# Designing a nanobody against a Rikenellaceae DUF2007 protein

The target is a DUF2007 domain-containing protein from Rikenellaceae, and the sequence used may be one domain of it. Its binding site spans an early strand, the helix that follows, and a later helix with its trailing loop.

Target: MKVVQKFDNAISANICKGVLEENGVPAFVLGENLVWSTGAVNTDLVSIEVVVDDSLYDEAMRILGSEPSGQEIRQN

Starting nanobody: QVQLQESGGGLVQAGGSLRLSCAVSGITSSAFFSYWYRQAPGKQRELVAIIFRGVPPYYADSAKGRFTISRDNTKNTVYLQMDNLKPEDTAVYYCNALYRGDSYWGQGTQVTVSS

The predicted pose of the binder on its target:
């Protein structure tokens, strides 16, 4: 699994996951897990990560970097 | 060099409206997460709204039904329309962008709602 983006909130991470999945890339949100299992990572950072399979990383980055054609987004 | 510049703040009476703008320069793509935050004196900064591409925006409970986030990709500008303003909406409003793992902040614009 590779991290496509880190967030400081779950709401943005789930938006990111939703965009990837709408475009056919399965994605997973990893929450505030303690990362003591390796013994090498003991950071003060708490981050939420969106991950994809290694084989899908380049496709995921392309999907997230894509732009809609530039018109004003309709207000509610 | 990425820069975010807020404008549109000011003094308004309760029940009034303001539209905040955040001009984004230095990013050649519209594929970035955009946020509005606010911070009242003596309080923690709080999330108000999120917009990303064509996904329906997210609003904090305090903003739902009164505030609307939007984006004009041709101007690379993010807006926050604030209607039916209340004195408790008084705060410095900050725009924030997250692009390719880096976070960028504006300097903030003051909104003051008088009763």
């Amino acid at each position: 699994m590779k991290v496509v983006q880190k967030f400081d909130n779950a709401i943005s991470a789930n938006i990111c996951k939703g965009v990837l999945e709408e475009n056919g890339v399965p994605a997973f949100v990893l929450g505030e897990n303690l990362v003591w299992s390796t013994g090498a990572v003991n950071t003060d950072l708490v981050s939420i990560e969106v991950v994809v399979d290694d084989s899908l990383y380049d496709e995921a980055m392309r999907i997230l970097g894509s732009e809609p054609s530039g018109q004003e987004i309709r207000q509610n | 060099q990425v820069q975010l510049q807020e404008s549109g703040g000011g003094l308004v009476q309760a029940g009034g409206s303001l539209r905040l703008s955040c001009a984004v320069s230095g990013i050649t793509s519209s594929a970035f997460f955009s946020y509005w935050y606010r911070q009242a004196p003596g309080k923690q900064r709080e999330l108000v709204a999120i917009i990303f591409r064509g996904v329906p925006p997210y609003y904090a409970d305090s903003a739902k039904g009164r505030f609307t986030i939007s984006r004009d990709n041709t101007k690379n500008t993010v807006y926050l329309q604030m209607d039916n303003l209340k004195p408790e909406d008084t705060a410095v409003y900050y725009c924030n962008a997250l692009y390719r793992g880096d976070s960028y902040w504006g300097q903030g614009t003051q909104v003051t709602v008088s009763s």

All structures and binding effects here were computed by models, and none is an experimental finding. Residues are numbered sequentially along each chain, without an antibody numbering scheme.

Initially, the nanobody's CDR1 and CDR2 loops covered the target's first helix, around Ile11, Ser12 and Ile15, and reached its trailing loop, while CDR3 touched target Phe7. Each trial modified the best design so far, called the template.

## CDR3 and the target strand

Trial 1, Y35V/Y99W/R100G, was predicted to improve binding and became the template. In CDR1, Val35 gave up the tyrosine's hydrogen bond to target Ser12. As the nanobody repositioned, however, two previously unengaged CDR3 positions joined the interface: Trp99 bonded to target Gln5 and Gly65 and lay against Ser66, while the Gly100 backbone bonded to target Gln5 and Ser66. Glycine may have let the loop approach closely, though no substitution was tested alone.

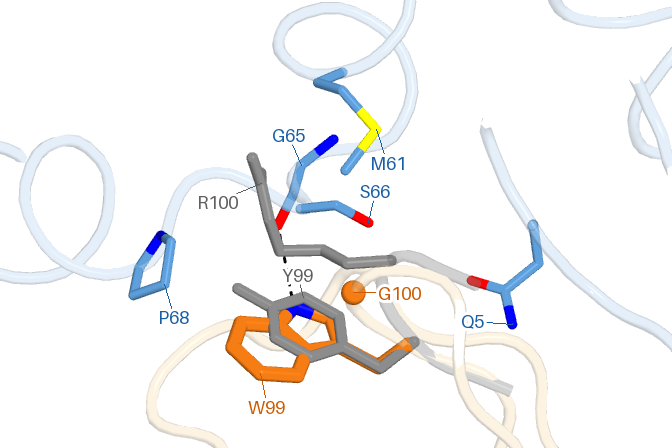
Y99W/R100G near target Gln5, Gly65 and Ser66, with the old binder overlaid on the new pose, old side chains gray, new ones orange and target residues blue. These views use one predicted model apiece and draw its polar contacts as dashes; some don't hold up in repeat predictions, and the text doesn't count them.

In trial 2, S29D/Y58S/G101T was predicted to weaken binding. Asp29 found no lasting partner, and Ser58 lost the aromatic ring's packing against target Ile11. Thr101 touched target Lys6 but lacked glycine's backbone bonds to target Gln5 and Lys6, perhaps because a branched side chain hindered strand pairing.

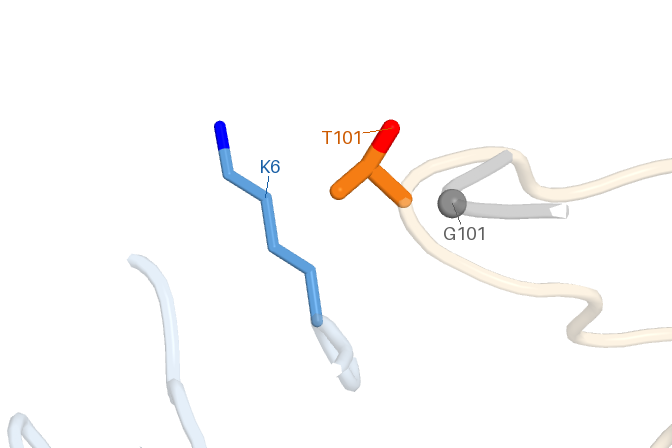
G101T beside target Lys6, with the old binder overlaid on the new pose.

Predicted binding was greatly reduced by W99H/G100T/S103N in trial 3. The smaller His99 only grazed target Gln5, Thr100 lost the bond to target Ser66, and Asn103 lost serine's bond to target Asp8. CDR3 appeared to have loosened along its length.

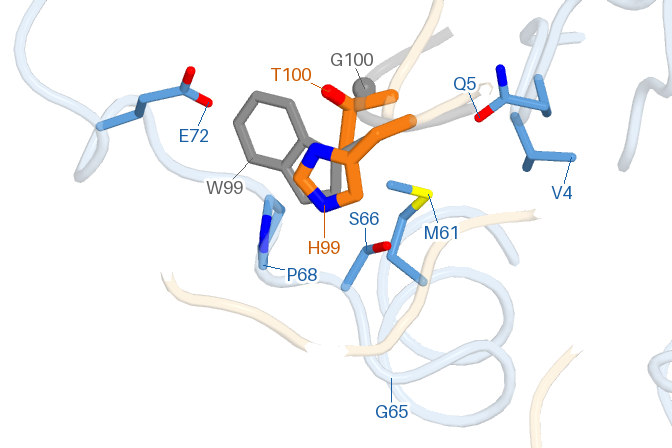
W99H/G100T with target Gln5, Gly65 and Ser66.

Trial 4, V35Y/L98V/G100R, was predicted to bind much worse. Tyr35 recovered its bond to target Ser12, but the shorter Val98 no longer reached target Phe7, and Arg100 lacked glycine's backbone bonds. The restored bond evidently could not offset the poorer CDR3 fit.

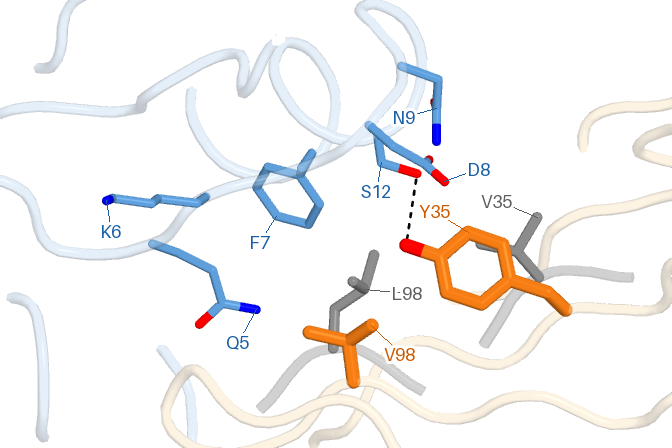
L98V and V35Y with target Gln5, Phe7 and Ser12.

## CDR1, CDR2 and the target helices

With S29Q in trial 5, predicted binding was essentially unchanged, so the template stayed. Ser29 had hardly met the target, whereas the longer glutamine bonded to the backbone of target Glu67 and touched Glu72. Contacts at this probably exposed edge may be worth little.

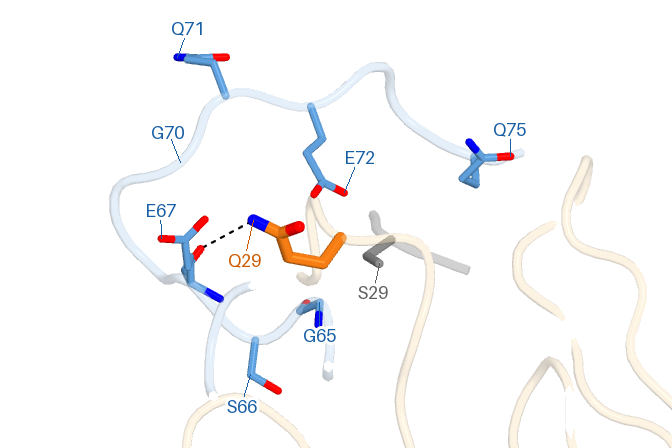
S29Q near target Glu67 and Glu72.

V35Y/F52I/L98A, in trial 6, was predicted to diminish binding sharply. Tyr35 again bonded to target Ser12, but Ile52 exchanged target Val19 and Leu64 for Ile15, and Ala98 lost target Phe7. Nanobody Ile50 also came away from the first helix, suggesting a broad loss of hydrophobic packing.

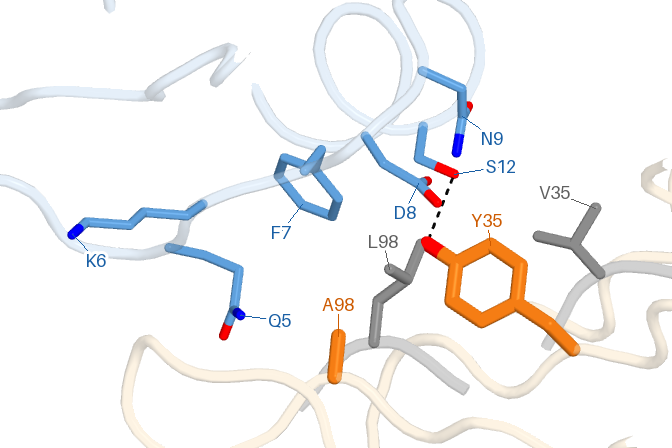
L98A and V35Y with target Gln5, Phe7 and Ser12.

Trial 7, F52Y/L98Y, was predicted to strengthen binding and became the template. In CDR2, Tyr52 kept phenylalanine's contact with target Val19 and added a hydrogen bond to the Leu64 backbone. Tyr98 retained leucine's contacts with target Gln5 and Phe7 and bonded to Asp8, which nanobody Ser103 released. Tyrosine plausibly suited both places by combining a broad ring with a polar tip, though their separate contributions were unresolved.

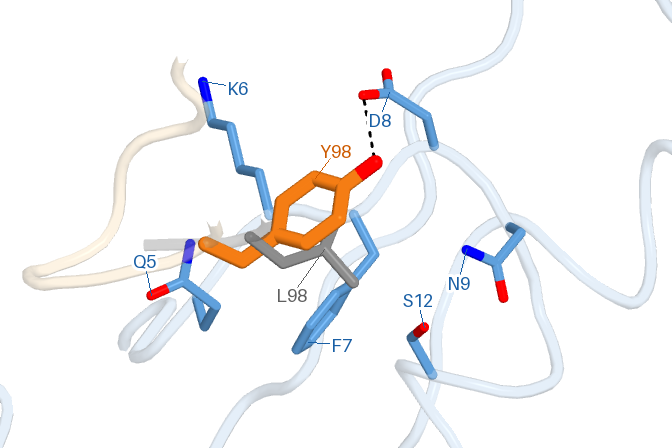
L98Y with target Gln5, Phe7 and Asp8.

In trial 8, I50V/Y52P/D102T was predicted to impair binding severely. Val50 barely reached the helix where isoleucine had covered target Ile11, Ser12 and Ile15. Pro52 touched target Ile15 but lost Val19 and the Leu64 bond. Thr102 preserved the backbone bond to target Gln5, making the CDR2 substitutions the likelier cause.

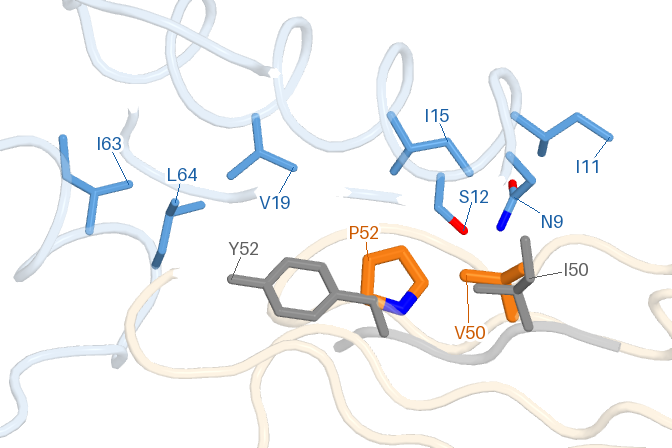
I50V/Y52P with target Ile11, Ile15, Val19 and Leu64.

F33S alone, in trial 9, was predicted to bind far worse. The CDR1 phenylalanine had nestled against target Phe7, Ile15 and Cys16, and serine held none of them. A small polar group probably left this hydrophobic patch between strand and helix unfilled.

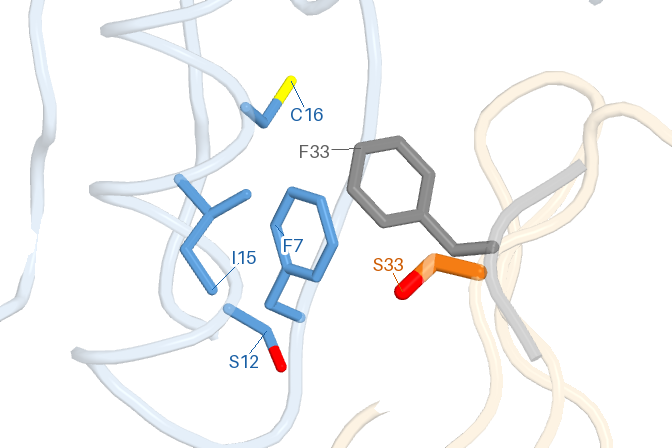
F33S with target Phe7, Ile15 and Cys16.

Trial 10, F33L/S103D, was predicted to reduce binding. Leu33 kept target Phe7 and gained Ser12 but missed Ile15 and Cys16, while Asp103 lost serine's faint contact with target Asp8. Leucine seemed only a partial replacement for the ring, although the added charge may also have mattered.

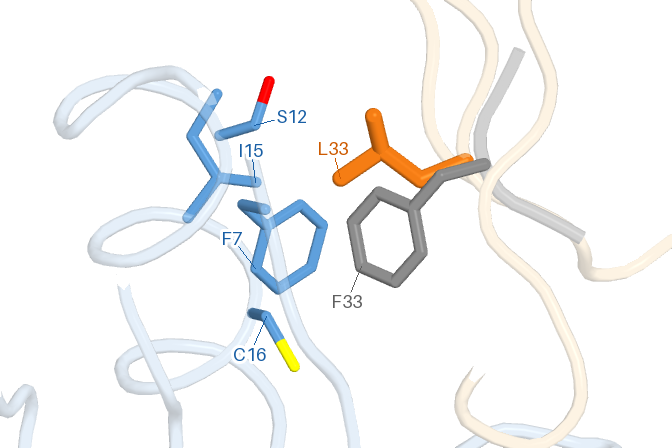
F33L with target Phe7, Ser12, Ile15 and Cys16.

## Around target Phe7 and the neighboring helix

Predicted binding fell with Y52F/Y98L/W99Y in trial 11. Undoing trial 7 preserved much of the packing but removed the tyrosines' bonds to target Leu64 and Asp8. Tyr99 still touched target Ser66 but lacked tryptophan's bonds to Gln5 and Gly65, so hydrophobic contact alone appeared insufficient.

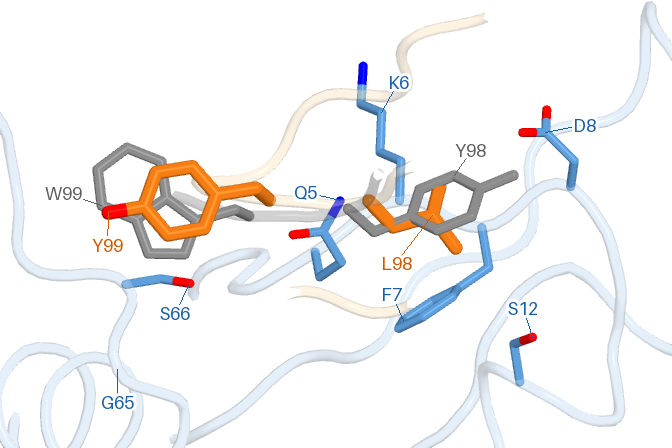
Y98L/W99Y with target Gln5, Asp8, Gly65 and Ser66.

Trial 12, Y52P/Y98S/G100R, was predicted to weaken binding. Pro52 again traded target Val19 and Leu64 for Ile15, Ser98 stayed against target Gln5 and Phe7 without bonding to Asp8, and Arg100 lost glycine's backbone bonds. New bonds elsewhere, including nanobody Ser30 to target Glu67, may have cushioned these losses.

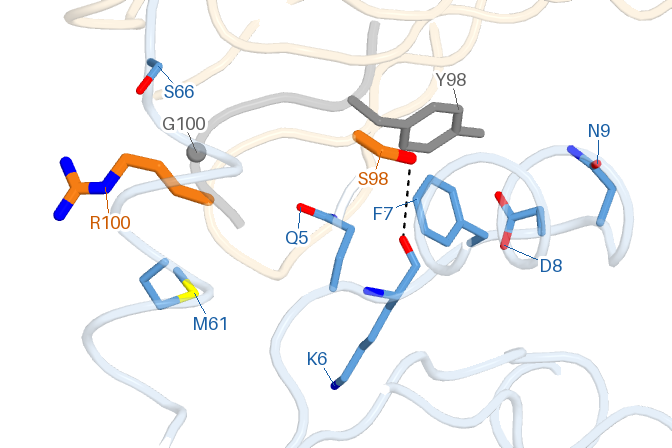
Y98S/G100R with target Gln5, Phe7, Asp8 and Ser66.

S29A/I50M/Y98R was predicted to bind much worse in trial 13. Ala29 touched target Gly65, and Arg98 replaced tyrosine's hydrogen bond to target Asp8 with a salt bridge. Yet Met50 retained only target Ile15, and the nanobody moved, separating its Phe33 from that same residue. Charge pairing apparently did not compensate for disturbed helix packing.

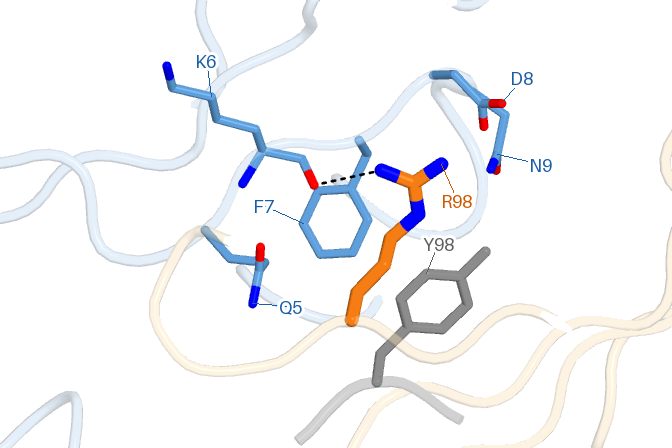
Y98R with target Gln5, Lys6, Phe7 and Asp8.

In trial 14, Y98G was predicted to diminish binding greatly. Glycine lost target Phe7 and Asp8 and scarcely touched Gln5. The nanobody settled differently, with its Phe33 leaving target Ile15 and Cys16. This single substitution suggested that Tyr98 also helped position the neighboring loop.

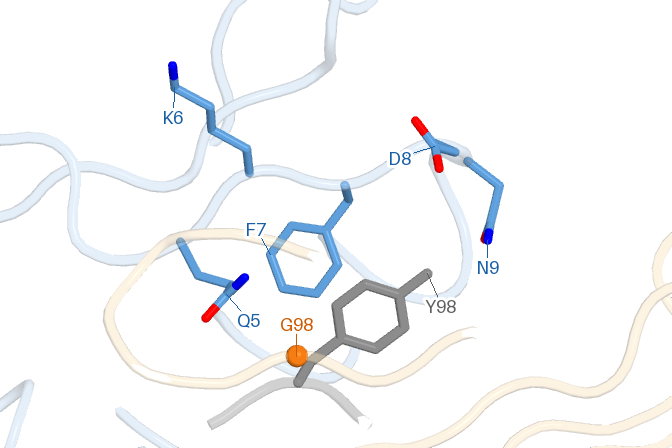
Y98G with target Gln5, Phe7 and Asp8.

Trial 15, I50F/Y58R, was predicted to impair binding. Both positions had touched target Ile11, and neither did afterward: Phe50 kept target Ser12 and Ile15, while Arg58 moved to Ile15. Since valine, methionine and phenylalanine at position 50 all missed target Ile11, isoleucine's shape may matter, though each came with other substitutions.

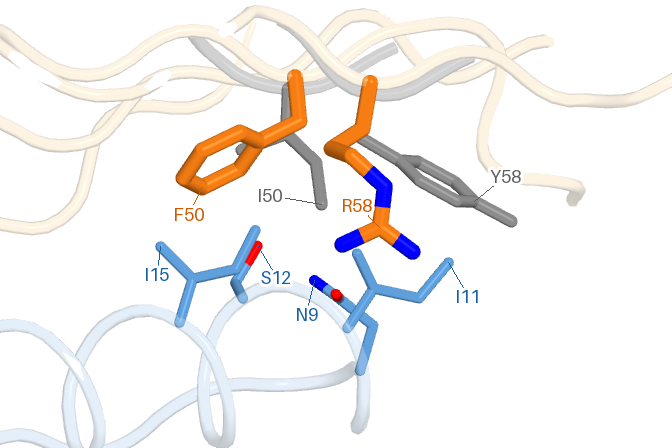
I50F/Y58R with target Ile11, Ser12 and Ile15.

## The CDR3 flank

S29P/D102N/S103D, in trial 16, was predicted to bind worse. Pro29 lost serine's marginal contact with target Gly65, and Asn102 kept the backbone bond to target Gln5. Asp103 placed a negative charge near target Asp8, a likely repulsion, and nanobody Gly101 lost its pairing with target Lys6.

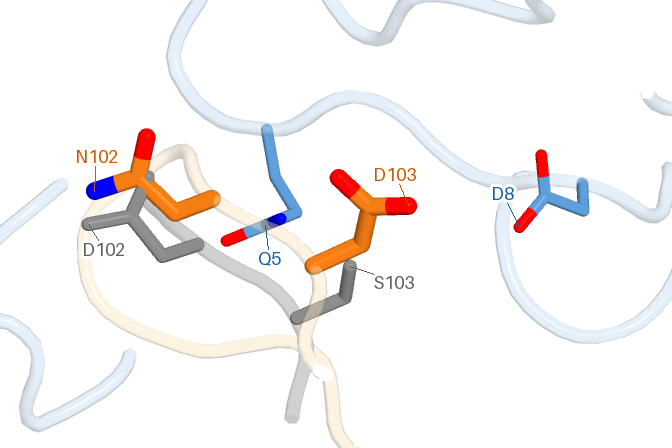
S103D/D102N with target Gln5 and Asp8.

In trial 17, S103I was predicted to boost binding, and it became the template. Serine had only brushed the target, whereas isoleucine lay along target Lys6, Phe7 and Asp8. Nanobody Tyr37 and Asn96 also gained hydrogen bonds to target Asp8. The branched hydrophobic side chain probably filled space beside the strand and steadied these neighbors.

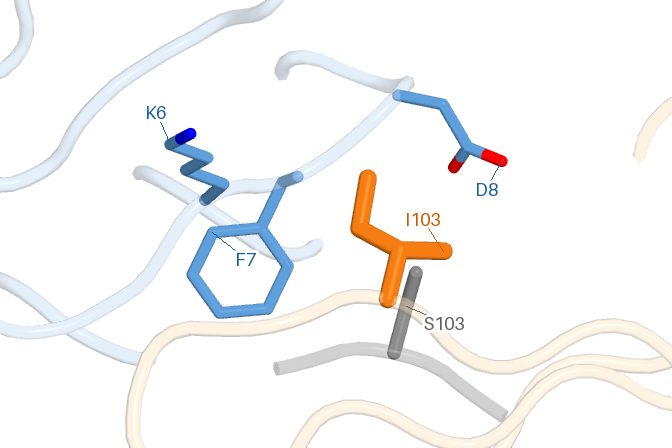
S103I with target Lys6, Phe7 and Asp8.

Predicted binding dropped steeply with Y52D/G100Y/I103L in trial 18. Asp52 hardly reached target Val19 and lost the Leu64 bond. Tyr100 touched target Met61 but gave up the Ser66 bond, and nanobody Trp99 lost its hydrogen bonds, perhaps through crowding. Leu103 merely skimmed target Asp8, hinting that shape mattered alongside hydrophobicity.

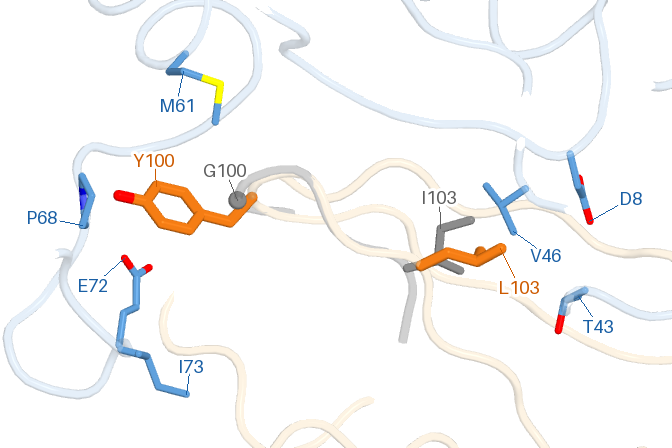
G100Y/I103L with target Asp8 and Met61.

Trial 19, A31K/G101S, was predicted to reduce binding. Lys31 exchanged alanine's contact with target Gly65 for a bond to the backbone of target Ile63, which nanobody Arg53 lost. Ser101 kept glycine's backbone bonds and added a bond to target Val4. These contacts did not clearly explain the decline.

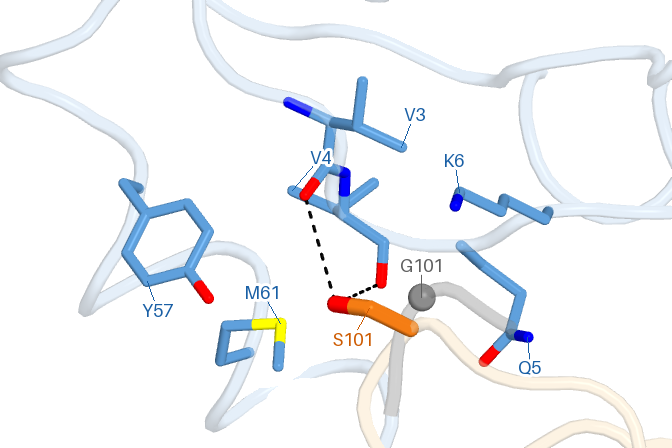
G101S with target Val4, Gln5 and Lys6.

## What this target wants from a binder

The best design came from trial 17 and carried Y35V/F52Y/L98Y/Y99W/R100G/S103I. It was predicted to bind far better than the starting nanobody, with a confidently modelled interface.

Final nanobody: QVQLQESGGGLVQAGGSLRLSCAVSGITSSAFFSVWYRQAPGKQRELVAIIYRGVPPYYADSAKGRFTISRDNTKNTVYLQMDNLKPEDTAVYYCNAYWGGDIYWGQGTQVTVSS

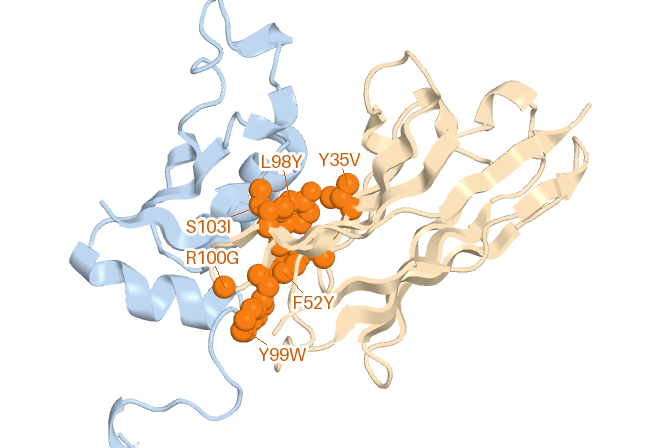
The final complex, with the target pale blue, the nanobody pale orange and side chains that differ from the start as orange spheres.

The predictions favored hydrophobic coverage of the target's first helix: nanobody Phe33 against target Phe7, Ile15 and Cys16, and nanobody Ile50 and Tyr58 around target Ile11. They favored tyrosines at 52 and 98, able both to pack and to bond with target Leu64 and Asp8, respectively.

Along the target strand, the preferred CDR3 had tryptophan at 99, glycines at 100 and 101 with their backbones available for bonding, and isoleucine at 103. Target Asp8 was surrounded by nanobody partners, including Asn96 and framework Tyr37 and Arg45. Much of this evidence came from combined substitutions, with the clearest individual support for Phe33, Tyr98 and Ile103.

The predictions argued against small side chains at 33 and 98, bulk at 100, and negative charge beside target Asp8. Extra contacts at the rim, as at position 29, brought no predicted gain.